# Tuning a nanobody against a Spiroplasma DUF4258 protein

The target is a DUF4258 domain-containing protein from Spiroplasma, or possibly one domain of it: MSFYYKHKYGFSTHAIHRIKQRLNLKEEDEFKLKDIIIDMIDNSSYSFQTSKTIYIKSRKNDIYFVVDIITNTIITATKISPHKQLELLEKDV

The starting binder is a 126-residue nanobody: DVQLVESGGGLVQAGGSLRLSCAASGFTFSDYNMYWGRQAPGKGREWVSGILVVDGSTAYASSVKGRFTISRDNAKNTLYLQMNNLKPEDTALYYCVKGSPLRRPGRIFRLQDYYWGQGTQVTVSS

Structure prediction before any mutation:
């Protein structure tokens, strides 16, 4: 099932648009945008996680993809400072 | 077998300083986020500080920022916490915590267990 592995991630409503804006991606085609985003996630050198969420570093300073672990759904990209990372761990208890 | 052995705790007067150490073994130390956590008597565990493997950035809980400094020596597989201007509210069992590793390209997400050591007691008297 060759394109099953290409589509192992879902995208929440508006996720592609939010990510395009926050990472300043130039691509206008939605299917190409999905491929770009998934490629960034698959090749990221750093992530951290809480019990329900994985935060995967993008190539842009302190911006992380937010992915629901249970559904493999890409929700957004947002800035997560080192301090915010510690807060997310604290609140996950 | 992962092992984290904390040391350097003790009894100190308020305003004093202590330096905690954590000797790590059983994993590639330089590949992992490392943290200090603590648990005060009758309270839950809290996260105190972290040092992130991605770029060496550090983070601190608001209650300790400016007073505590986390550092690591990858050659000695050792994590440190320098604690200055200690307050009675810093009294707790302090834990070394092994966190997330560097991400390997092409890997699907894996749930990760944070590993907590046995702890070293810090007691700050007024």
């Amino acid at each position: 099932m060759s394109f099953y592995y290409k589509h192992k991630y879902g995208f929440s409503t508006h996720a592609i648009h939010r990510i395009k804006q926050r990472l300043n991606l130039k691509e206008e085609d939605e299917f190409k945008l999905k491929d770009i985003i998934i490629d960034m996630i698959d090749n990221s050198s750093y992530s951290f996680q809480t019990s329900k969420t994985i935060y995967i570093k993008s190539r842009k300073n302190d911006i992380y993809f937010v992915v629901d672990i249970i559904t493999n759904t890409i929700i957004t990209a947002t800035k997560i400072s080192p301090h915010k990372q510690l807060e997310l761990l604290e609140k996950d208890v | 077998d992962v092992q984290l052995v904390e040391s350097g705790g003790g009894l100190v007067q308020a305003g004093g300083s202590l330096r905690l150490s954590c000797a790590a073994s059983g994993f590639t130390f330089s590949d992992y986020n490392m943290y200090w956590g603590r648990q005060a008597p009758g309270k839950g565990r809290e996260w105190v500080s972290g040092i992130l493997v991605v770029d060496g950035s550090t983070a601190y809980a608001s209650s300790v920022k400016g007073r505590f400094t986390i550092s690591r020596d990858n050659a000695k597989n050792t994590l440190y916490l320098q604690m200055n201007n200690l307050k009675p509210e810093d009294t707790a069992l302090y834990y070394c915590v092994k966190g997330s590793p560097l991400r390997r390209p092409g890997r699907i997400f894996r749930l990760q267990d944070y590993y907590w050591g046995q702890g070293t007691q810090v007691t700050v008297s007024s």

Every structure and outcome here is a computed prediction, and nothing has been measured. Numbering runs sequentially along each chain rather than following an antibody scheme.

The site spans a stretch of the target from Ile41 to Gln49, passing from helix through loop into strand, and a helix from Pro82 to Glu90. Of the nanobody's three binding loops, CDR3 lies mostly along the first stretch, while CDR1 and CDR2 meet the target's Tyr46 and share the helix with framework residues. Each design alters the running best, initially the starting nanobody, and is compared with it.

## What does Ser100→Phe do?

Predicted binding is weaker. This CDR3 serine only grazes the target's Ser47, Phe48 and Gln49. Phenylalanine rests against Gln49, but the binder loses Arg110's backbone hydrogen bond to that residue and Leu52's contact with target Gln85, suggesting that the ring displaces its neighbours.

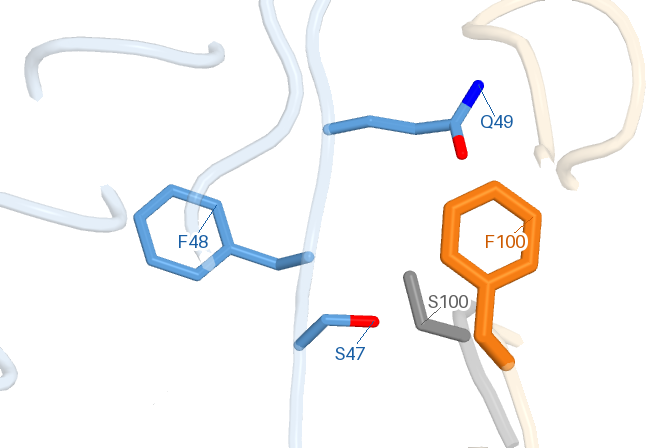
Ser100→Phe beside Ser47, Phe48 and Gln49, with the old side chain gray, the new one orange and target residues blue. The close-ups each come from a single predicted structure, whose polar contacts are dashed; the text counts only contacts that most of the models share.

## How does Tyr114→Trp fare?

It ranks far lower. Either ring at this CDR3 position touches the target's Leu89, but only tyrosine hydrogen-bonds to the Gln49 backbone, so its hydroxyl probably matters. The binder's Trp47 gains contact with target Val93 while losing its backbone bond to Glu90.

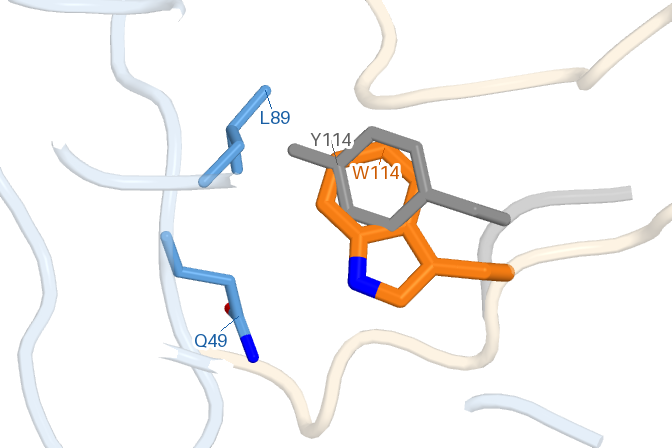
Tyr114→Trp with the target's Gln49 and Leu89.

## What about Val54→Met/Arg103→Trp?

This is a far poorer predicted binder. Val54 in CDR2 ordinarily touches the target's Tyr46 and Lys57, while Arg103 in CDR3 lies along Ser44 to Tyr46 and hydrogen-bonds to the Ile41 backbone. With both replaced, the model cannot place the nanobody reliably, and neither change can be singled out.

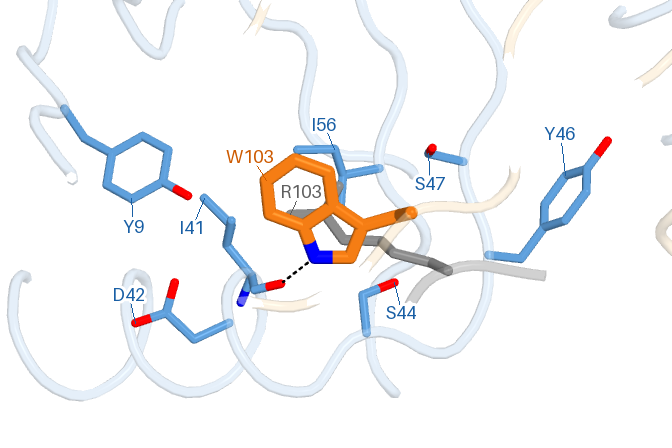
Arg103→Trp among target residues including Ile41, Ser44, Tyr46 and Ile56.

## Where does Tyr35→Phe/Tyr114→Leu rank?

Far lower, with no dependable binding geometry. Tyr35 in CDR1 normally hydrogen-bonds to the target's Gln85 and leans on Leu86 and Leu89. Each change removes a bonding hydroxyl, a plausible cost, though their effects cannot be separated.

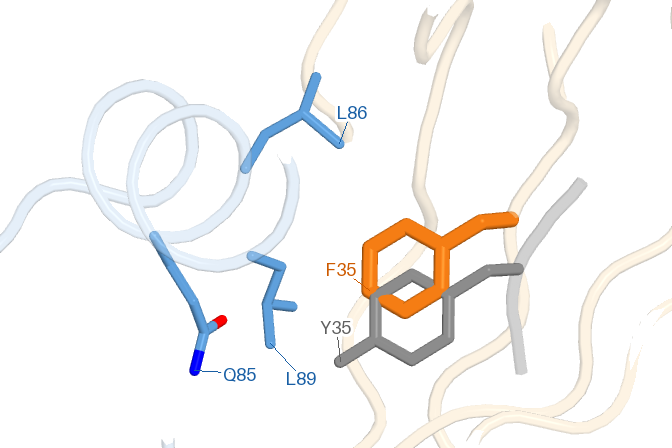
Tyr35→Phe beside the target's Gln85, Leu86 and Leu89.

## What comes of Gly106→Asn/Gln112→Gly?

Predicted binding is much weaker. Both CDR3 positions keep their backbone hydrogen bonds, to target Asp42 and Gln49 respectively. However, glutamine's packing against Gln49 disappears, and the binder's Arg103 loses its hold on target Ser44 and Ser45, hinting that the loop shifts.

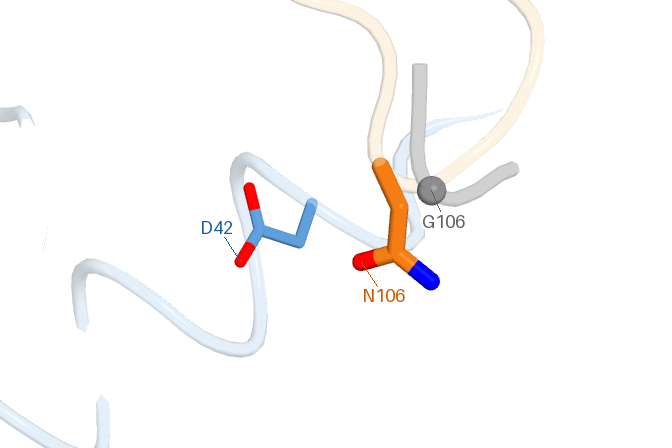
Gly106→Asn next to the target's Asp42.

## How does Tyr35→Asp/Leu111→Tyr compare?

By the model, it is far less likely to bind. Aspartate puts a charge where a ring met the target's leucines, and tyrosine enlarges a CDR3 residue that skimmed target Gln49 and Ser51. Either could be responsible, as no trustworthy complex emerges.

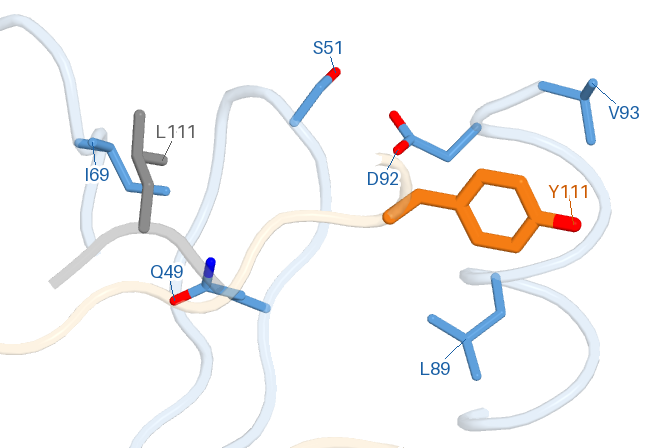
Leu111→Tyr laid onto the earlier design's pose, near target residues including Gln49, Ser51 and Ile69.

## What happens with Gly50→Asn/Arg110→Glu?

The design ranks far lower, and its placement is uncertain. Gly50 in CDR2 sits just within reach of target Leu86, and Arg110 in CDR3 bonds to target Gln49 through its backbone. Crowding at the first position or charge reversal at the second might explain the drop.

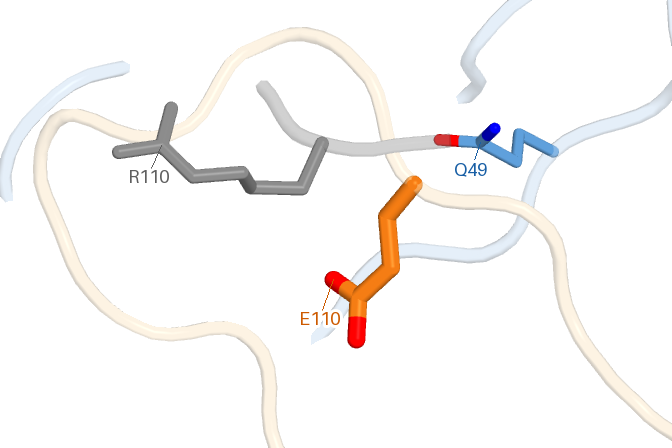
Arg110→Glu with the target's Gln49.

## And Tyr35→Ile/Phe109→Trp?

The pair gives a much poorer predicted binder, without a convincing docked arrangement. Isoleucine cannot supply tyrosine's hydrogen bond to target Gln85, while tryptophan adds bulk where CDR3 brushed target Gln49 and Ile54. Their separate costs are unknown.

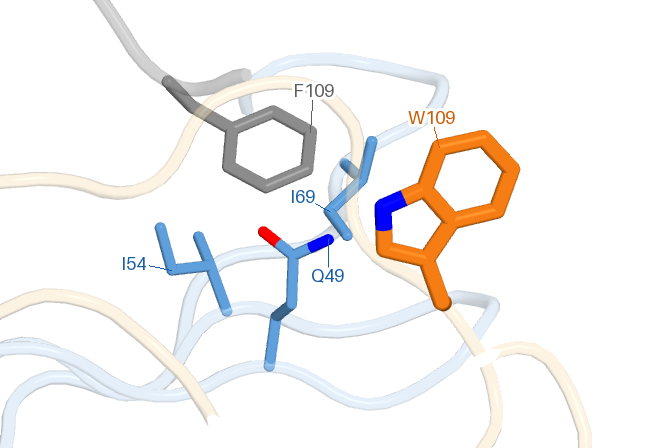
Phe109→Trp laid onto the earlier design's pose, beside the target's Gln49, Ile54 and Ile69.

## What is the effect of Val53→Thr?

Predicted binding is weaker. Both side chains at this CDR2 position sit against the target's Tyr46, so the contacts do not explain it. Threonine trades a methyl for a hydroxyl, which may suit an aromatic neighbour less well.

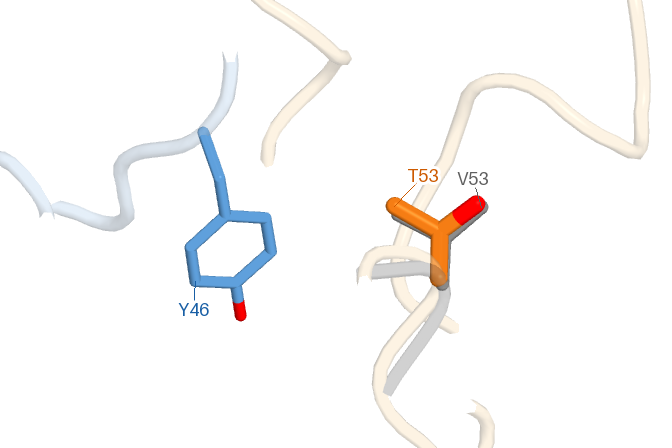
Val53→Thr beside the target's Tyr46.

## How does Leu111→Ile fare?

It ranks higher and becomes the running best. Leucine hardly reaches the target's Gln49 and Ser51, whereas isoleucine settles against Ile69. Branching closer to the backbone seems to give this CDR3 residue a hydrophobic partner without adding bulk. Ile111 is carried forward.

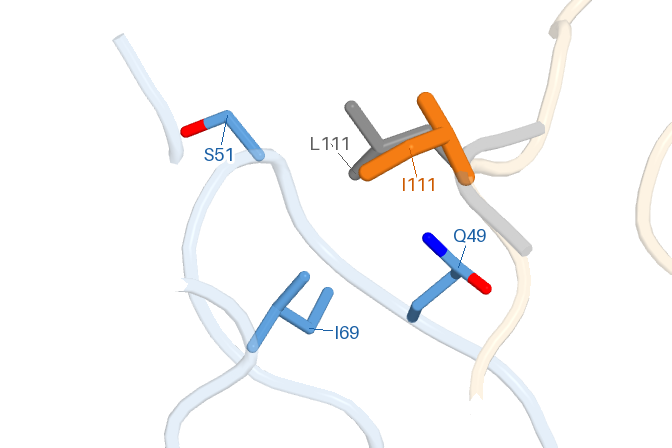
Leu111→Ile with the target's Gln49, Ser51 and Ile69.

## What does Ser100→Phe/Gln112→Val do?

It makes predicted binding far weaker. In the running best, Ser100 nestles against target Phe48. Phenylalanine meets Gln49 instead, and valine keeps little of glutamine's contact with that same target residue. The binder also loses Trp47's backbone bond to target Glu90 and Arg103's packing against target Ser44.

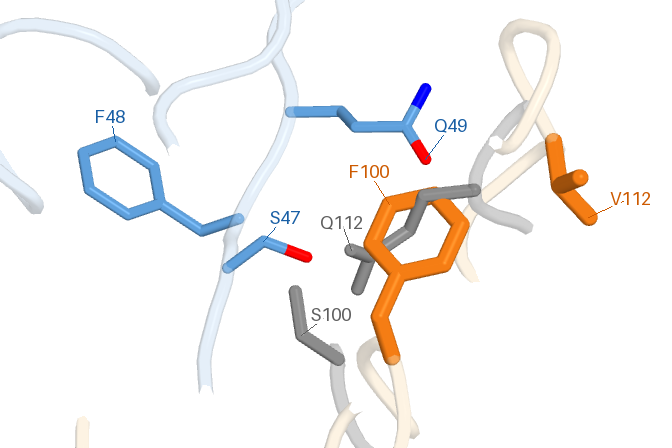
Ser100→Phe/Gln112→Val beside the target's Ser47, Phe48 and Gln49.

## What about Ser100→Phe alone, with Ile111 in place?

This also ranks far lower, so the drop does not require Val112. The ring again trades target Phe48 for Gln49. Although the binder's Phe109 gains contact with target Ile41, Arg103 slips off target Ser44 and Ile56, suggesting a disturbance along CDR3.

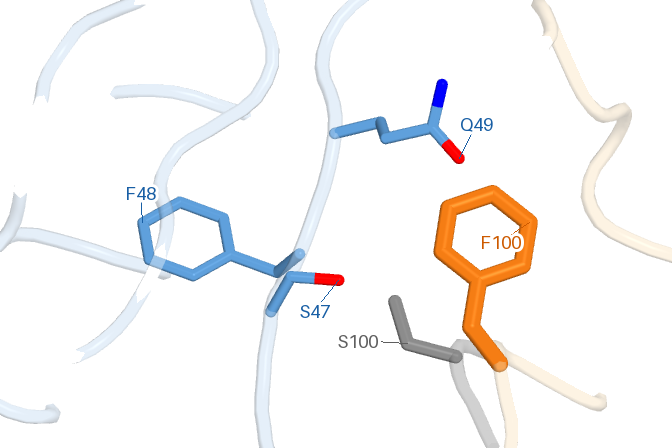
Ser100→Phe with the target's Ser47, Phe48 and Gln49.

## Where does Gly106→Ser rank?

Far lower, and the model finds no reliable fit. Glycine makes a backbone-to-backbone hydrogen bond with target Asp42. Asparagine kept that bond in an earlier pair that also fared badly, so CDR3 may need glycine's small size or unusual backbone freedom here.

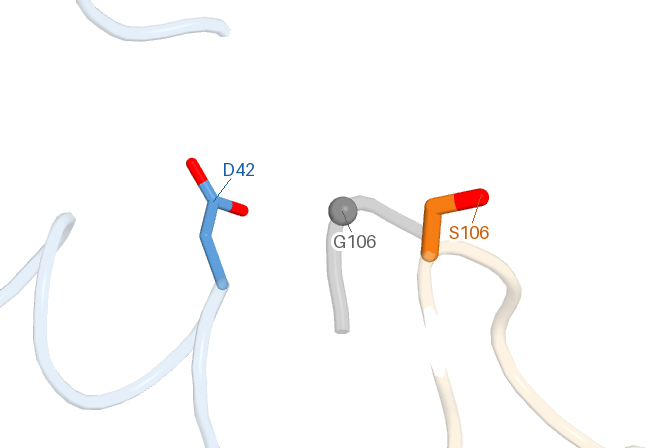
Gly106→Ser next to the target's Asp42.

## What comes of Asn33→Asp/Gln112→Val?

The result is a better predicted binder, and both changes join Ile111 in the running best. In CDR1, aspartate retains asparagine's packing and hydrogen bond with target Tyr46. Valine keeps contact with target Gln49 and restores a backbone bond to it, while the binder's Arg103 loses contact with target Ile56.

A carboxylate may accept tyrosine's hydrogen bond more readily, or valine may steady an extended backbone. Neither change is tested alone, so the credit belongs to the pair.

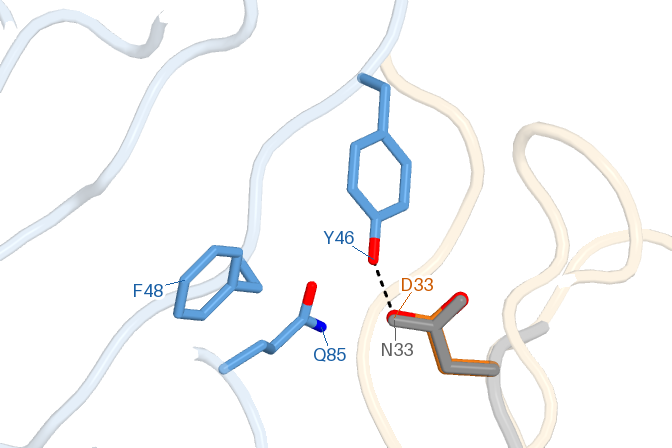
Asn33→Asp among the target's Tyr46, Phe48 and Gln85.

## How does Tyr114→Trp compare on this background?

Predicted binding is again much weaker. Tryptophan keeps contact with target Leu89 but lacks the bond to the Gln49 backbone, and the binder's Tyr60 loses its backbone bond to target His83. The Gln49 bond is the loss common to both attempts, making it the likelier cause.

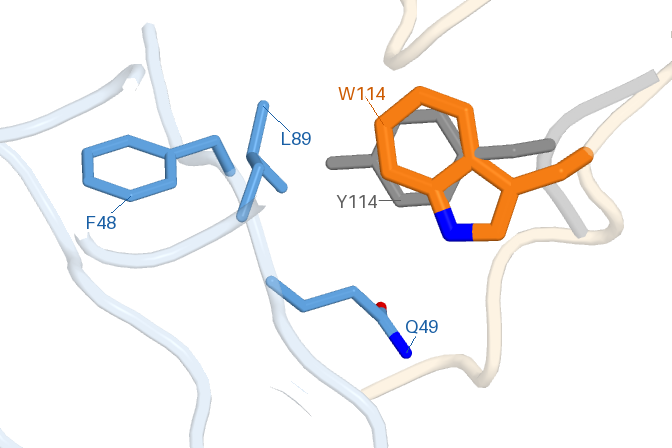
Tyr114→Trp with the target's Phe48, Gln49 and Leu89.

## What happens with Asp113→Lys?

The ranking is about the same, and the running best keeps aspartate. Neither residue at this CDR3 position touches the target consistently, which probably explains why reversing the charge is tolerated. The binder's Trp47 loses a hydrogen bond to the target's Leu89 backbone without evident cost.

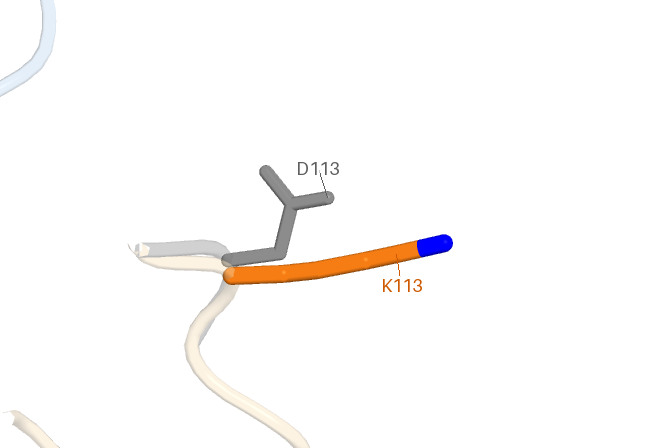
Asp113→Lys, with no target residue near enough to draw.

## And Asp33→Val/Arg103→Gln?

The model finds this design far less likely to bind and cannot settle on a complex. Valine's side chain cannot hydrogen-bond to target Tyr46. Glutamine, shorter than arginine and uncharged, may miss the target backbone at Ile41 and Ser44. Either loss could contribute.

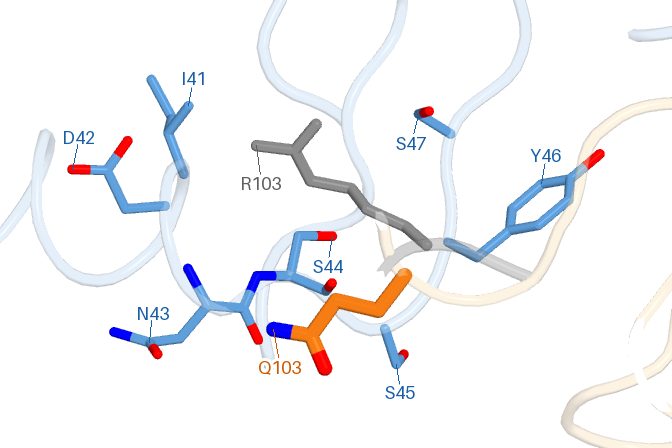
Arg103→Gln along the target stretch from Ile41 to Ser47.

## What is the effect of Thr58→Asn/Ser100→Arg?

Predicted binding is far weaker. Position 58 in CDR2 only grazes target Pro82 either way. Arginine keeps the contact with target Phe48 and adds packing and a hydrogen bond to Gln49. These contacts do not explain the result, though it echoes the trouble with bulk at position 100.

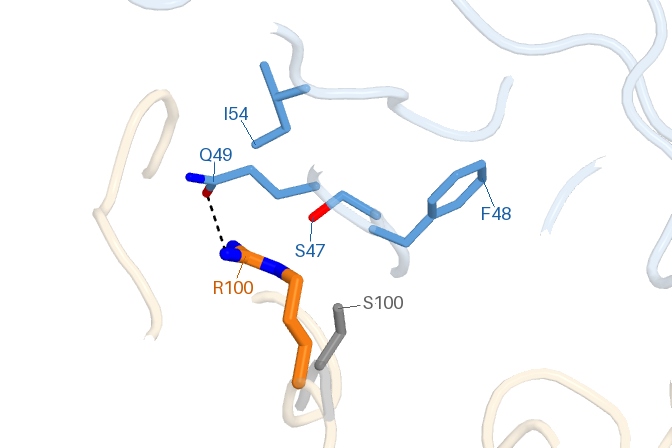
Ser100→Arg beside the target's Ser47, Phe48, Gln49 and Ile54.

## How does Leu52→Gln fare?

Predicted binding is essentially unchanged, so leucine stays. Glutamine preserves this CDR2 position's contacts with target Pro82 and Gln85, reaches Tyr46 and hydrogen-bonds to Gln85. Those gains may be offset by burying a polar group, or by the binder's Val54 losing contact with target Lys57.

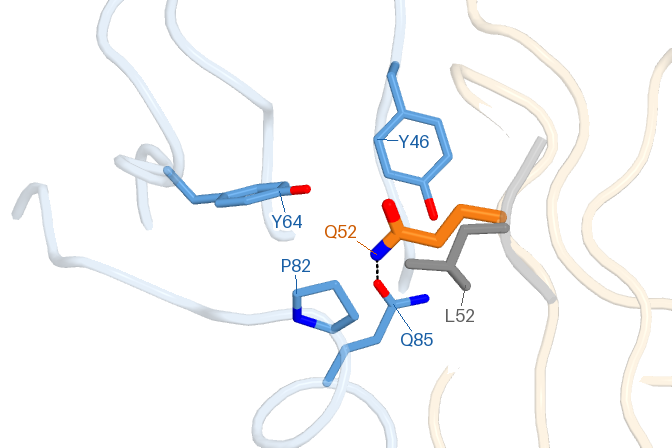
Leu52→Gln among the target's Tyr46, Tyr64, Pro82 and Gln85.

## The design with Asn33→Asp/Leu111→Ile/Gln112→Val

The overall best carries these three changes. It ranks far higher than the starting nanobody, and its interface is predicted with confidence.

Its sequence is: DVQLVESGGGLVQAGGSLRLSCAASGFTFSDYDMYWGRQAPGKGREWVSGILVVDGSTAYASSVKGRFTISRDNAKNTLYLQMNNLKPEDTALYYCVKGSPLRRPGRIFRIVDYYWGQGTQVTVSS

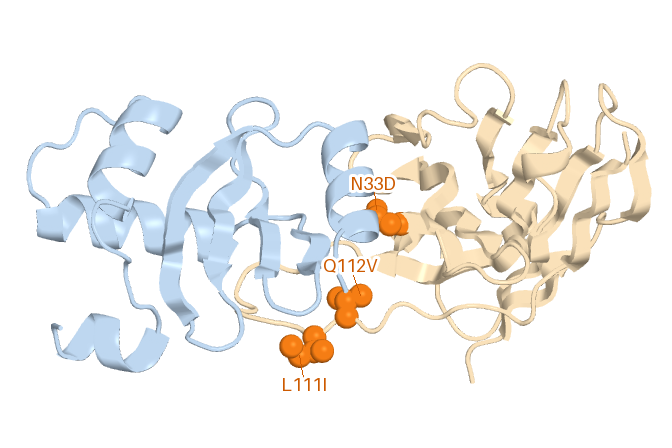
The whole complex, with the target pale blue, the binder pale orange and the side chains changed from the start as orange spheres.

## What this target wants from a binder

The predictions favor a CDR3 that hydrogen-bonds to the target's backbone: long, charged Arg103 along target Ile41, Ser44 and Ser45, Gly106 against target Asp42, and Tyr114 reaching target Gln49. Single changes support the glycine and tyrosine, while the case for arginine rests on contacts and paired changes. Hydrophobic side chains complete the loop's fit, with isoleucine preferred over leucine at 111 and Phe109 lying against the target's Tyr9, Ile54, Ile56 and Val67.

Around target Tyr46, the favored arrangement is nonpolar Val53 and Val54 with a hydrogen-bond partner at binder position 33, where aspartate ranks higher in combination with Val112. The target helix is met by the binder's aromatic Tyr35 and Trp47, alongside Leu52, Ala59 and the backbone of Tyr60. Every replacement of Tyr35 ranks far lower, though always with a second change. Glutamine at 52 and lysine at 113 are tolerated.

The predictions argue against bulky residues at binder position 100, a side chain at 106, polarity at 53 and removal of the bonding tyrosine hydroxyls. Extra contacts alone do not ensure stronger predicted binding. The changes favored here are modest in size and leave the existing hydrogen bonds in place.